# Side-chain replacements in a minibinder against inactive phospholipase C-like protein 1

The binder covers a surface of inactive phospholipase C-like protein 1, from Panpulmonata, that runs from a largely hydrophobic N-terminal loop to a helical face rich in arginine. The binder has 74 residues, and the second of its two helices supplies most of the contacts. All structures and binding outcomes described here come from computation, and none from experiment.

Target sequence, possibly a single domain: MFVFCFLTPVERVLAELGQGTPLYKVKSPTKMLERTFFLDMKNMCLYYDGSKKKNRDTSIRISKIREVREGEKDFSKKLKDLEKNLCFLLILGSTQRALCMMAEKQTTRDKWVRGLRYAIQMEQLAEQRNETDRYPFGVGFSIFQLR

Starting binder sequence: SELRRRAEEFLQRQKAELERELAEQEKIVNEIASKASSDRVASDIKEAFEQYEDAQYAAFRDFAQRFMRLVDAA

Computed backbone of the complex, before any changes:
Amino acid sequence: MFVFCFLTPVERVLAELGQGTPLYKVKSPTKMLERTFFLDMKNMCLYYDGSKKKNRDTSIRISKIREVREGEKDFSKKLKDLEKNLCFLLILGSTQRALCMMAEKQTTRDKWVRGLRYAIQMEQLAEQRNETDRYPFGVGFSIFQLR
Amino acid sequence: SELRRRAEEFLQRQKAELERELAEQEKIVNEIASKASSDRVASDIKEAFEQYEDAQYAAFRDFAQRFMRLVDAA
Repeated sequence: MFVFCFLTPVERVLAELGQGTPLYKVKSPTKMLERTFFLDMKNMCLYYDGSKKKNRDTSIRISKIREVREGEKDFSKKLKDLEKNLCFLLILGSTQRALCMMAEKQTTRDKWVRGLRYAIQMEQLAEQRNETDRYPFGVGFSIFQLR
Repeated sequence: SELRRRAEEFLQRQKAELERELAEQEKIVNEIASKASSDRVASDIKEAFEQYEDAQYAAFRDFAQRFMRLVDAA
């Protein structure tokens, strides 16, 4: 492997999130379930370690997630008594359904937000044909300036 | 080969410079975000920079791979 085959910051995040993360699934401000969550970029799904349930209710296809929202941006009463900077929400479809998760640390929360936003973007691009090579504007500019 | 080694050394230096520049830019972005009118705006500003940063690394990687293919063909 040559040195120029490095991972971008978000790719490093995705690798970490694929290995499993303890998160709290928030049922209410006073009721949480600890689960190990996995972001599966090969199958484009989010699932948790609940092998006793063999059906699909332990996984969420990335295509079903409309938005990932940081807890600081949530105006609902769902996070009223929680540390919002440890929380994020998955907005599922056009309904009012949201899955609320809480991490142990803000850095862990931030990684999930970043990784999931990237995964959603990649799913949207996979539905489009050949849009990915249009504008390397930022890097071309930087490399050009360093000559 | 010596040519390949020099080319890899060049790319390592360019990657390090990119990292330094992005780190400096991040400090400025964080300062701007700290003065935002709301936490939502601050988060949006930081998210925009994260996407820019990822794009910079990806494009540099694409350049580096193409560059090394040309070097190897020489």

Each step makes one replacement in the parent sequence, meaning the best design up to that point, and is judged against it.

## Glycine in place of Ala55

With glycine in place of the binder's Ala55, computed binding goes down. This second-helix alanine has no lasting contact with the target, so the contacts do not explain why the variant lacks a reliable binding pose. Glycine makes a backbone more flexible and may weaken the helix. Ala55 stays.

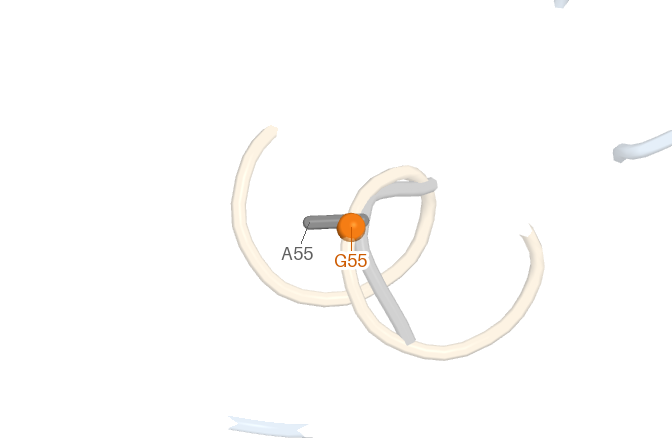
Glycine in place of Ala55, overlaid on the parent's pose, with no target residue near enough to draw; close-ups show old side chains in gray, new ones in orange and target residues in blue. The close-ups each come from a single predicted structure, whose polar contacts are dashed; only those that persist from model to model count as bonds in the text.

## Lysine in place of Asp54

Lysine in place of Asp54, also in the second helix, is predicted to destabilize the complex. The aspartate lies against the target's Val10, hydrogen-bonds to its backbone and forms a salt bridge with Arg114. The variant cannot be placed with confidence. A long, positive side chain probably suits neither the backbone hydrogen bond nor the nearby arginine, and it is not adopted.

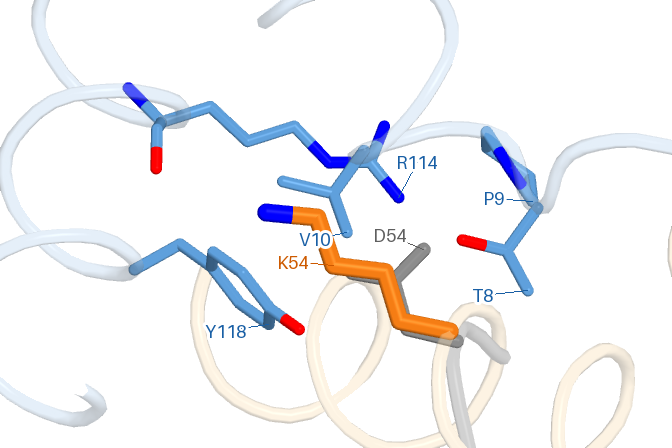
Lysine in place of Asp54, overlaid on the parent's pose near target Thr8, Pro9, Val10 and Arg114.

## Arginine in place of Glu47

The design with arginine in place of Glu47 is inferior by the score. In the parent sequence, this second-helix glutamate rests against the target's Arg117 and pairs with its charge. The variant has no dependable pose, plausibly because attraction has become repulsion. The parent sequence is unchanged.

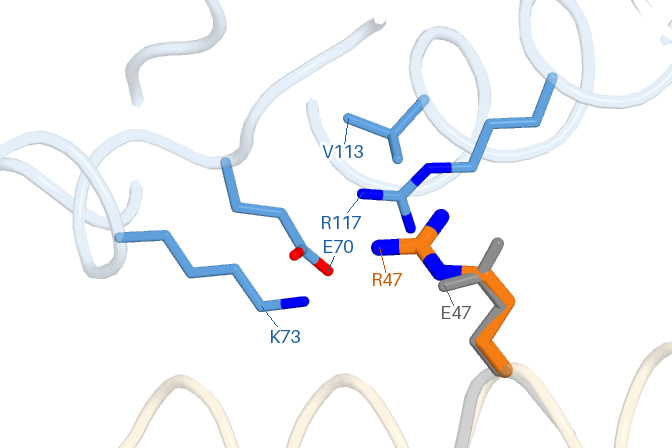
Arginine in place of Glu47, overlaid on the parent's pose near target Glu70, Lys73, Val113 and Arg117.

## Phenylalanine in place of Glu50

Phenylalanine in place of Glu50 makes predicted binding stronger. From the second helix, the glutamate touches only the target's Arg114, without a salt bridge. The ring keeps that contact and also reaches Pro9 and Val10, so the gain likely comes from covering nonpolar surface.

Elsewhere, the binder's Glu47 leaves Arg117 for a salt bridge with Arg114, Asp54 gains a hydrogen bond to Thr8, and Asp44 loses its salt bridge with Lys73. Phe50 enters the parent sequence.

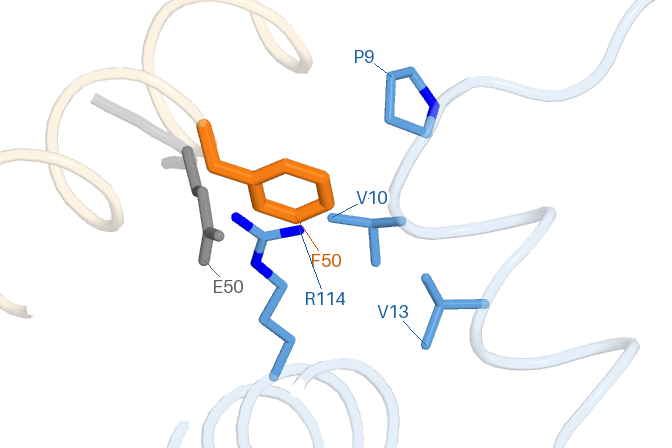
Phenylalanine in place of Glu50, with target Pro9, Val10, Val13 and Arg114.

## Phenylalanine in place of Arg61

Computed binding goes down sharply with phenylalanine in place of Arg61. This second-helix arginine lies along the target's Phe6, hydrogen-bonds to its backbone and forms a salt bridge with Glu11. A phenyl ring could offer nonpolar contact but neither polar interaction, which may be why no trustworthy pose emerges. Arg61 is retained.

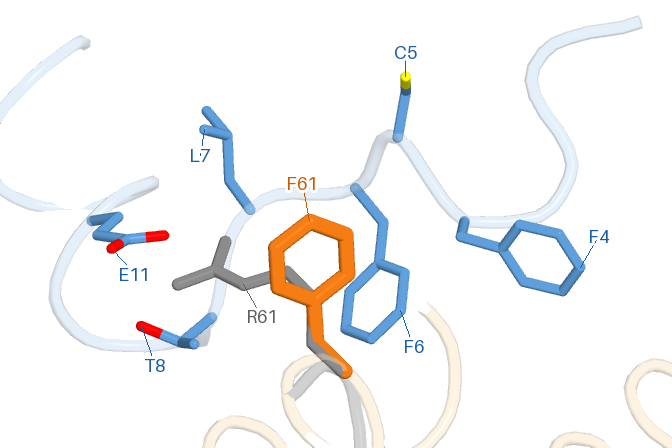
Phenylalanine in place of Arg61, overlaid on the parent's pose near target Phe4, Phe6, Thr8 and Glu11.

## Leucine in place of Met68

Leucine in place of Met68 leaves predicted binding about the same. The methionine, late in the second helix, touches the target's Phe4, whereas the shorter leucine makes no consistent contact. This peripheral interaction appears to contribute little, and the parent sequence keeps methionine.

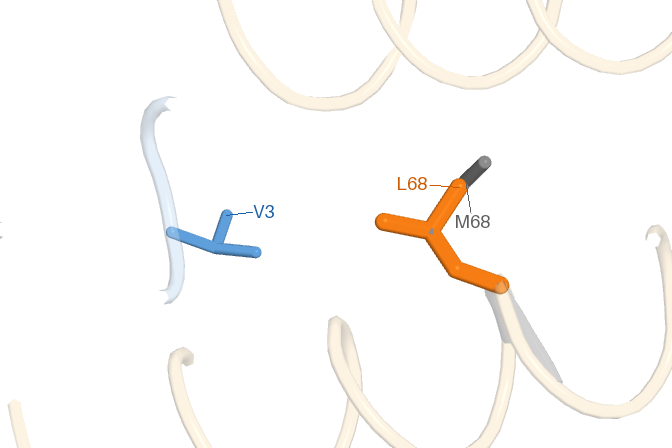
Leucine in place of Met68 near target Val3, with the parent overlaid on the variant's pose.

## Lysine in place of Glu47

With lysine in place of Glu47, predicted binding is much weaker. The binder's glutamate now pairs with the target's Arg114, and reversing its charge leaves the pose uncertain. As with the earlier arginine, repulsion from the target's basic helix is a likely cause. Lysine is discarded.

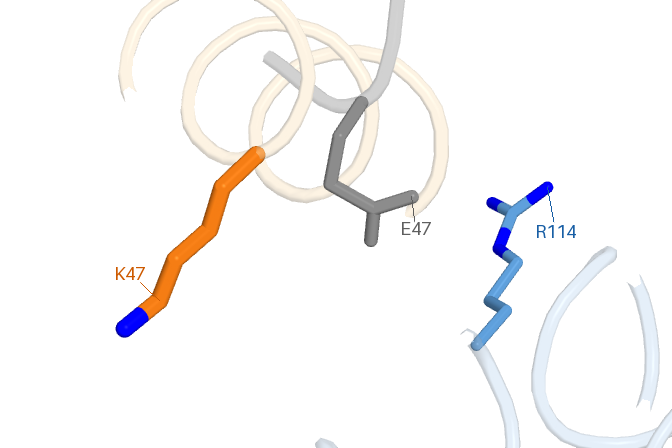
Lysine in place of Glu47, with target Arg114.

## Glutamate in place of Arg61

Glutamate in place of Arg61 is predicted to destabilize the complex severely. No convincing pose is found. A carboxylate cannot donate arginine's hydrogen bond to the backbone of the target's Phe6, and it would face the like charge of Glu11 where there was a salt bridge. Arginine remains.

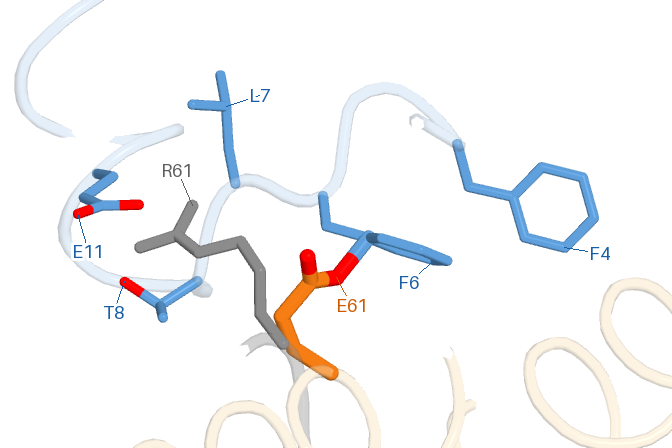
Glutamate in place of Arg61, with target Phe4, Phe6, Leu7, Thr8 and Glu11.

## Phenylalanine in place of Leu11

The score is essentially unmoved by phenylalanine in place of the binder's Leu11. This first-helix leucine touches the target's Phe4 in the parent sequence, but the larger ring finds no stable partner. The contact seems dispensable, and the replacement is not carried forward.

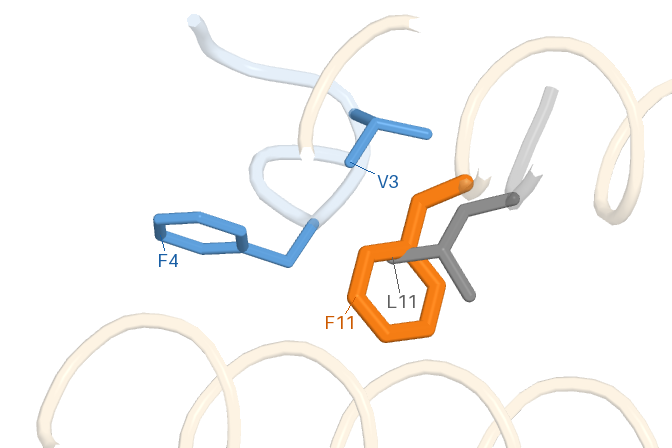
Phenylalanine in place of Leu11, with target Val3 and Phe4.

## Phenylalanine in place of Glu47

The design with phenylalanine in place of Glu47 is superior by the score. It trades the salt bridge with the target's Arg114 for contact with Arg114, Arg117 and Tyr118. An aromatic ring can lie against arginine's aliphatic stem or flat charged group, and this broader contact apparently outweighs the lost ion pair.

The binder's Ser43 also gains a hydrogen bond to Arg117, and Asp39 meets Lys73. Phe47 joins Phe50 in the parent sequence.

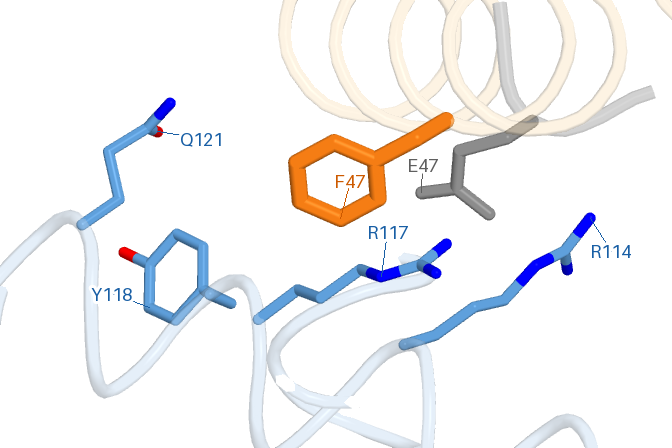
Phenylalanine in place of Glu47, with target Arg114, Arg117, Tyr118 and Gln121.

## Asparagine in place of Asp54

Computed binding goes up with asparagine in place of Asp54. By now the aspartate has no salt bridge with the target's Arg114. Asparagine preserves the contact with Val10 and the hydrogen bond to its backbone, while giving up the Thr8 hydrogen bond and the Pro9 contact. A neutral amide may be cheaper to bury than an unpaired charge, though the contacts alone do not settle the cause.

Elsewhere, the binder's Glu26 gains a salt bridge with Arg114, and Asp39 moves from Lys73 to Gly71 and the Glu72 backbone. Glu53 parts from Pro9, and Phe60 from Val3. Asn54 is carried forward.

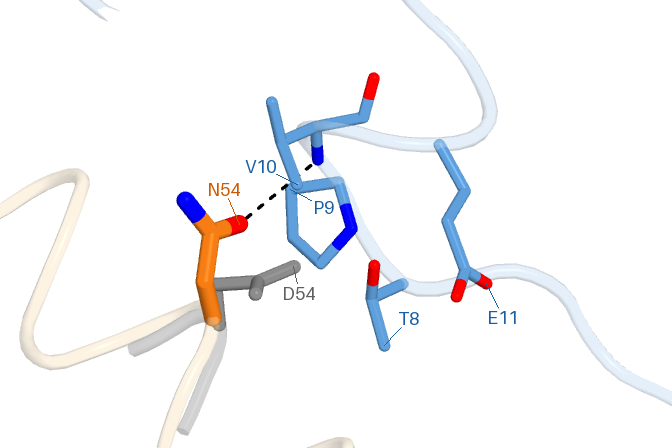
Asparagine in place of Asp54, with target Thr8, Pro9, Val10 and Glu11.

## Methionine in place of Gln51

Methionine in place of Gln51 has little effect on computed binding. The second-helix glutamine hydrogen-bonds to the target's Gln121, while methionine leans against Tyr118 instead. Other contacts shift too: the binder's Asp39 returns to Lys73, and Asn54 gains a hydrogen bond to Thr8. Gains and losses seem to balance, and Gln51 stays.

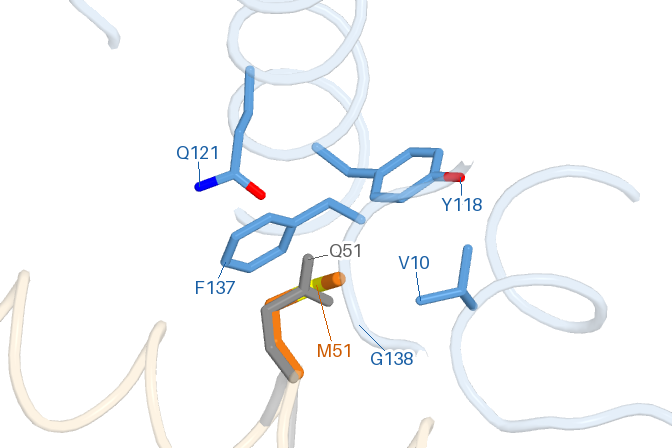
Methionine in place of Gln51 near target Val10, Tyr118 and Gln121, with the parent overlaid on the variant's pose.

## Tyrosine in place of Phe47

With tyrosine in place of Phe47, the design is comparable by the score. Both rings lie against the target's Arg114 and Arg117. Tyrosine exchanges close contact with Tyr118 for a hydrogen bond to its backbone, and it also touches and hydrogen-bonds to Gln121. These bonds may only repay the cost of taking the hydroxyl out of water. The parent sequence keeps Phe47.

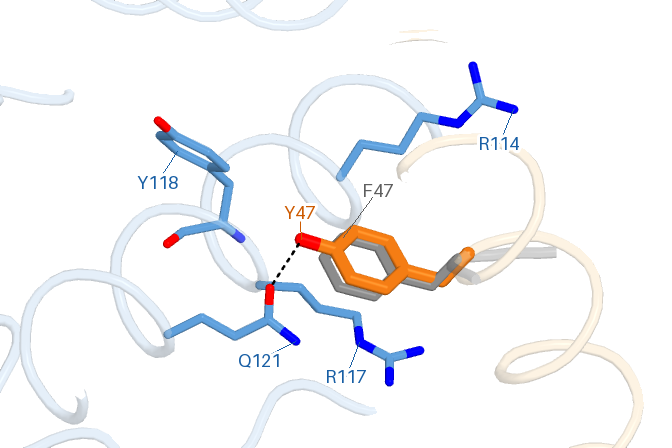
Tyrosine in place of Phe47, with target Arg114, Arg117, Tyr118 and Gln121.

## Leucine in place of Asn54

Leucine in place of Asn54 makes predicted binding far weaker. Although similar in size to asparagine, its side chain cannot hydrogen-bond to the backbone of the target's Val10, and the variant has no well-defined pose. Together with the lysine result, this suggests that the site needs a short hydrogen-bond acceptor. Asn54 is retained.

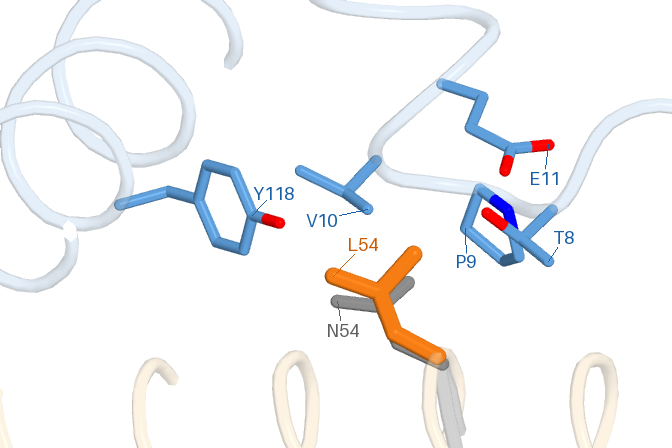
Leucine in place of Asn54, overlaid on the parent's pose near target Thr8, Pro9, Val10 and Glu11.

## Glutamate in place of Gln12

Predicted binding holds roughly steady with glutamate in place of Gln12. Both side chains reach from the first helix to the target's Val3, a contact that seems indifferent to the added charge. The binder's Gln65 gains a hydrogen bond to the Phe4 backbone without evident benefit. The replacement is not kept.

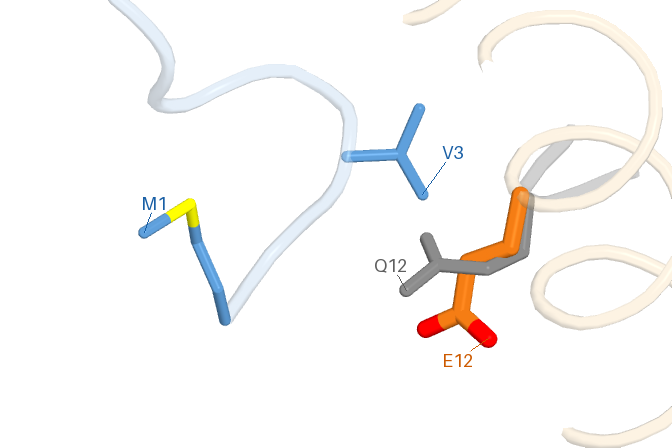
Glutamate in place of Gln12, with target Met1 and Val3.

## Histidine in place of Arg61

Histidine in place of Arg61 is markedly inferior by the score. It still touches the target's Phe6, but loses both the backbone hydrogen bond and the Glu11 salt bridge. The binder's Asn54 gains contact with Pro9, while Leu11 separates from Val3, and Gln65 and Met68 from Phe4. Histidine is probably too short and too weakly charged to secure this loop. Arg61 stays.

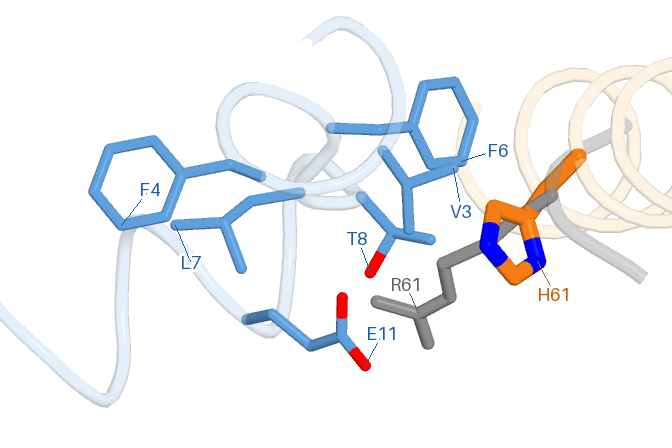
Histidine in place of Arg61, with target Val3, Phe4, Phe6, Thr8 and Glu11.

## The resulting design and the target's preferences

The best design overall carries phenylalanine in place of both Glu47 and Glu50, and asparagine in place of Asp54. Its predicted binding is far stronger than that of the starting binder, and its interface is modelled with confidence.

Final binder sequence: SELRRRAEEFLQRQKAELERELAEQEKIVNEIASKASSDRVASDIKFAFFQYENAQYAAFRDFAQRFMRLVDAA

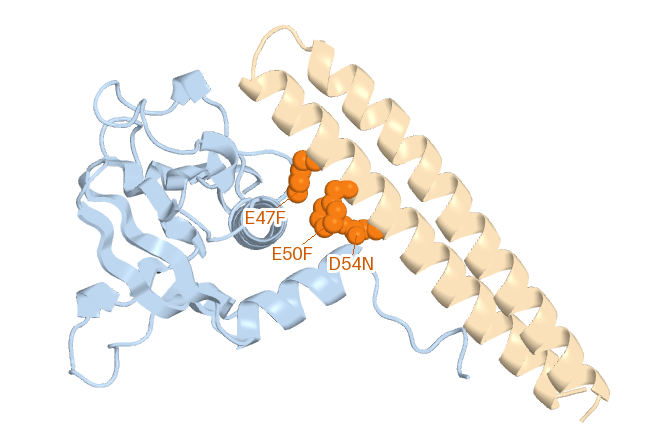
The whole final complex, with the target in pale blue, the binder in pale orange and the side chains that differ from the start as orange spheres.

The predictions favor an interface carried by binder positions 47, 50, 54 and 61, along one face of the second helix. Position 47 suits an aromatic ring, either phenylalanine or tyrosine, against the target's Arg114 and Arg117. Position 50 suits phenylalanine spanning Pro9, Val10 and Arg114. Position 54 calls for a short polar side chain that hydrogen-bonds to the Val10 backbone, with asparagine preferred once both rings are present. At position 61, only arginine among the residues tried engages both the Phe6 backbone and Glu11.

The binder's Tyr57 and Phe60 also cover the target's Phe6, but their importance is untested. Positions 11, 12, 51 and 68 each tolerate the one replacement tried, without gain. The predictions argue against positive charge at 47, lysine or leucine at 54, glycine at 55, and giving up the arginine at 61.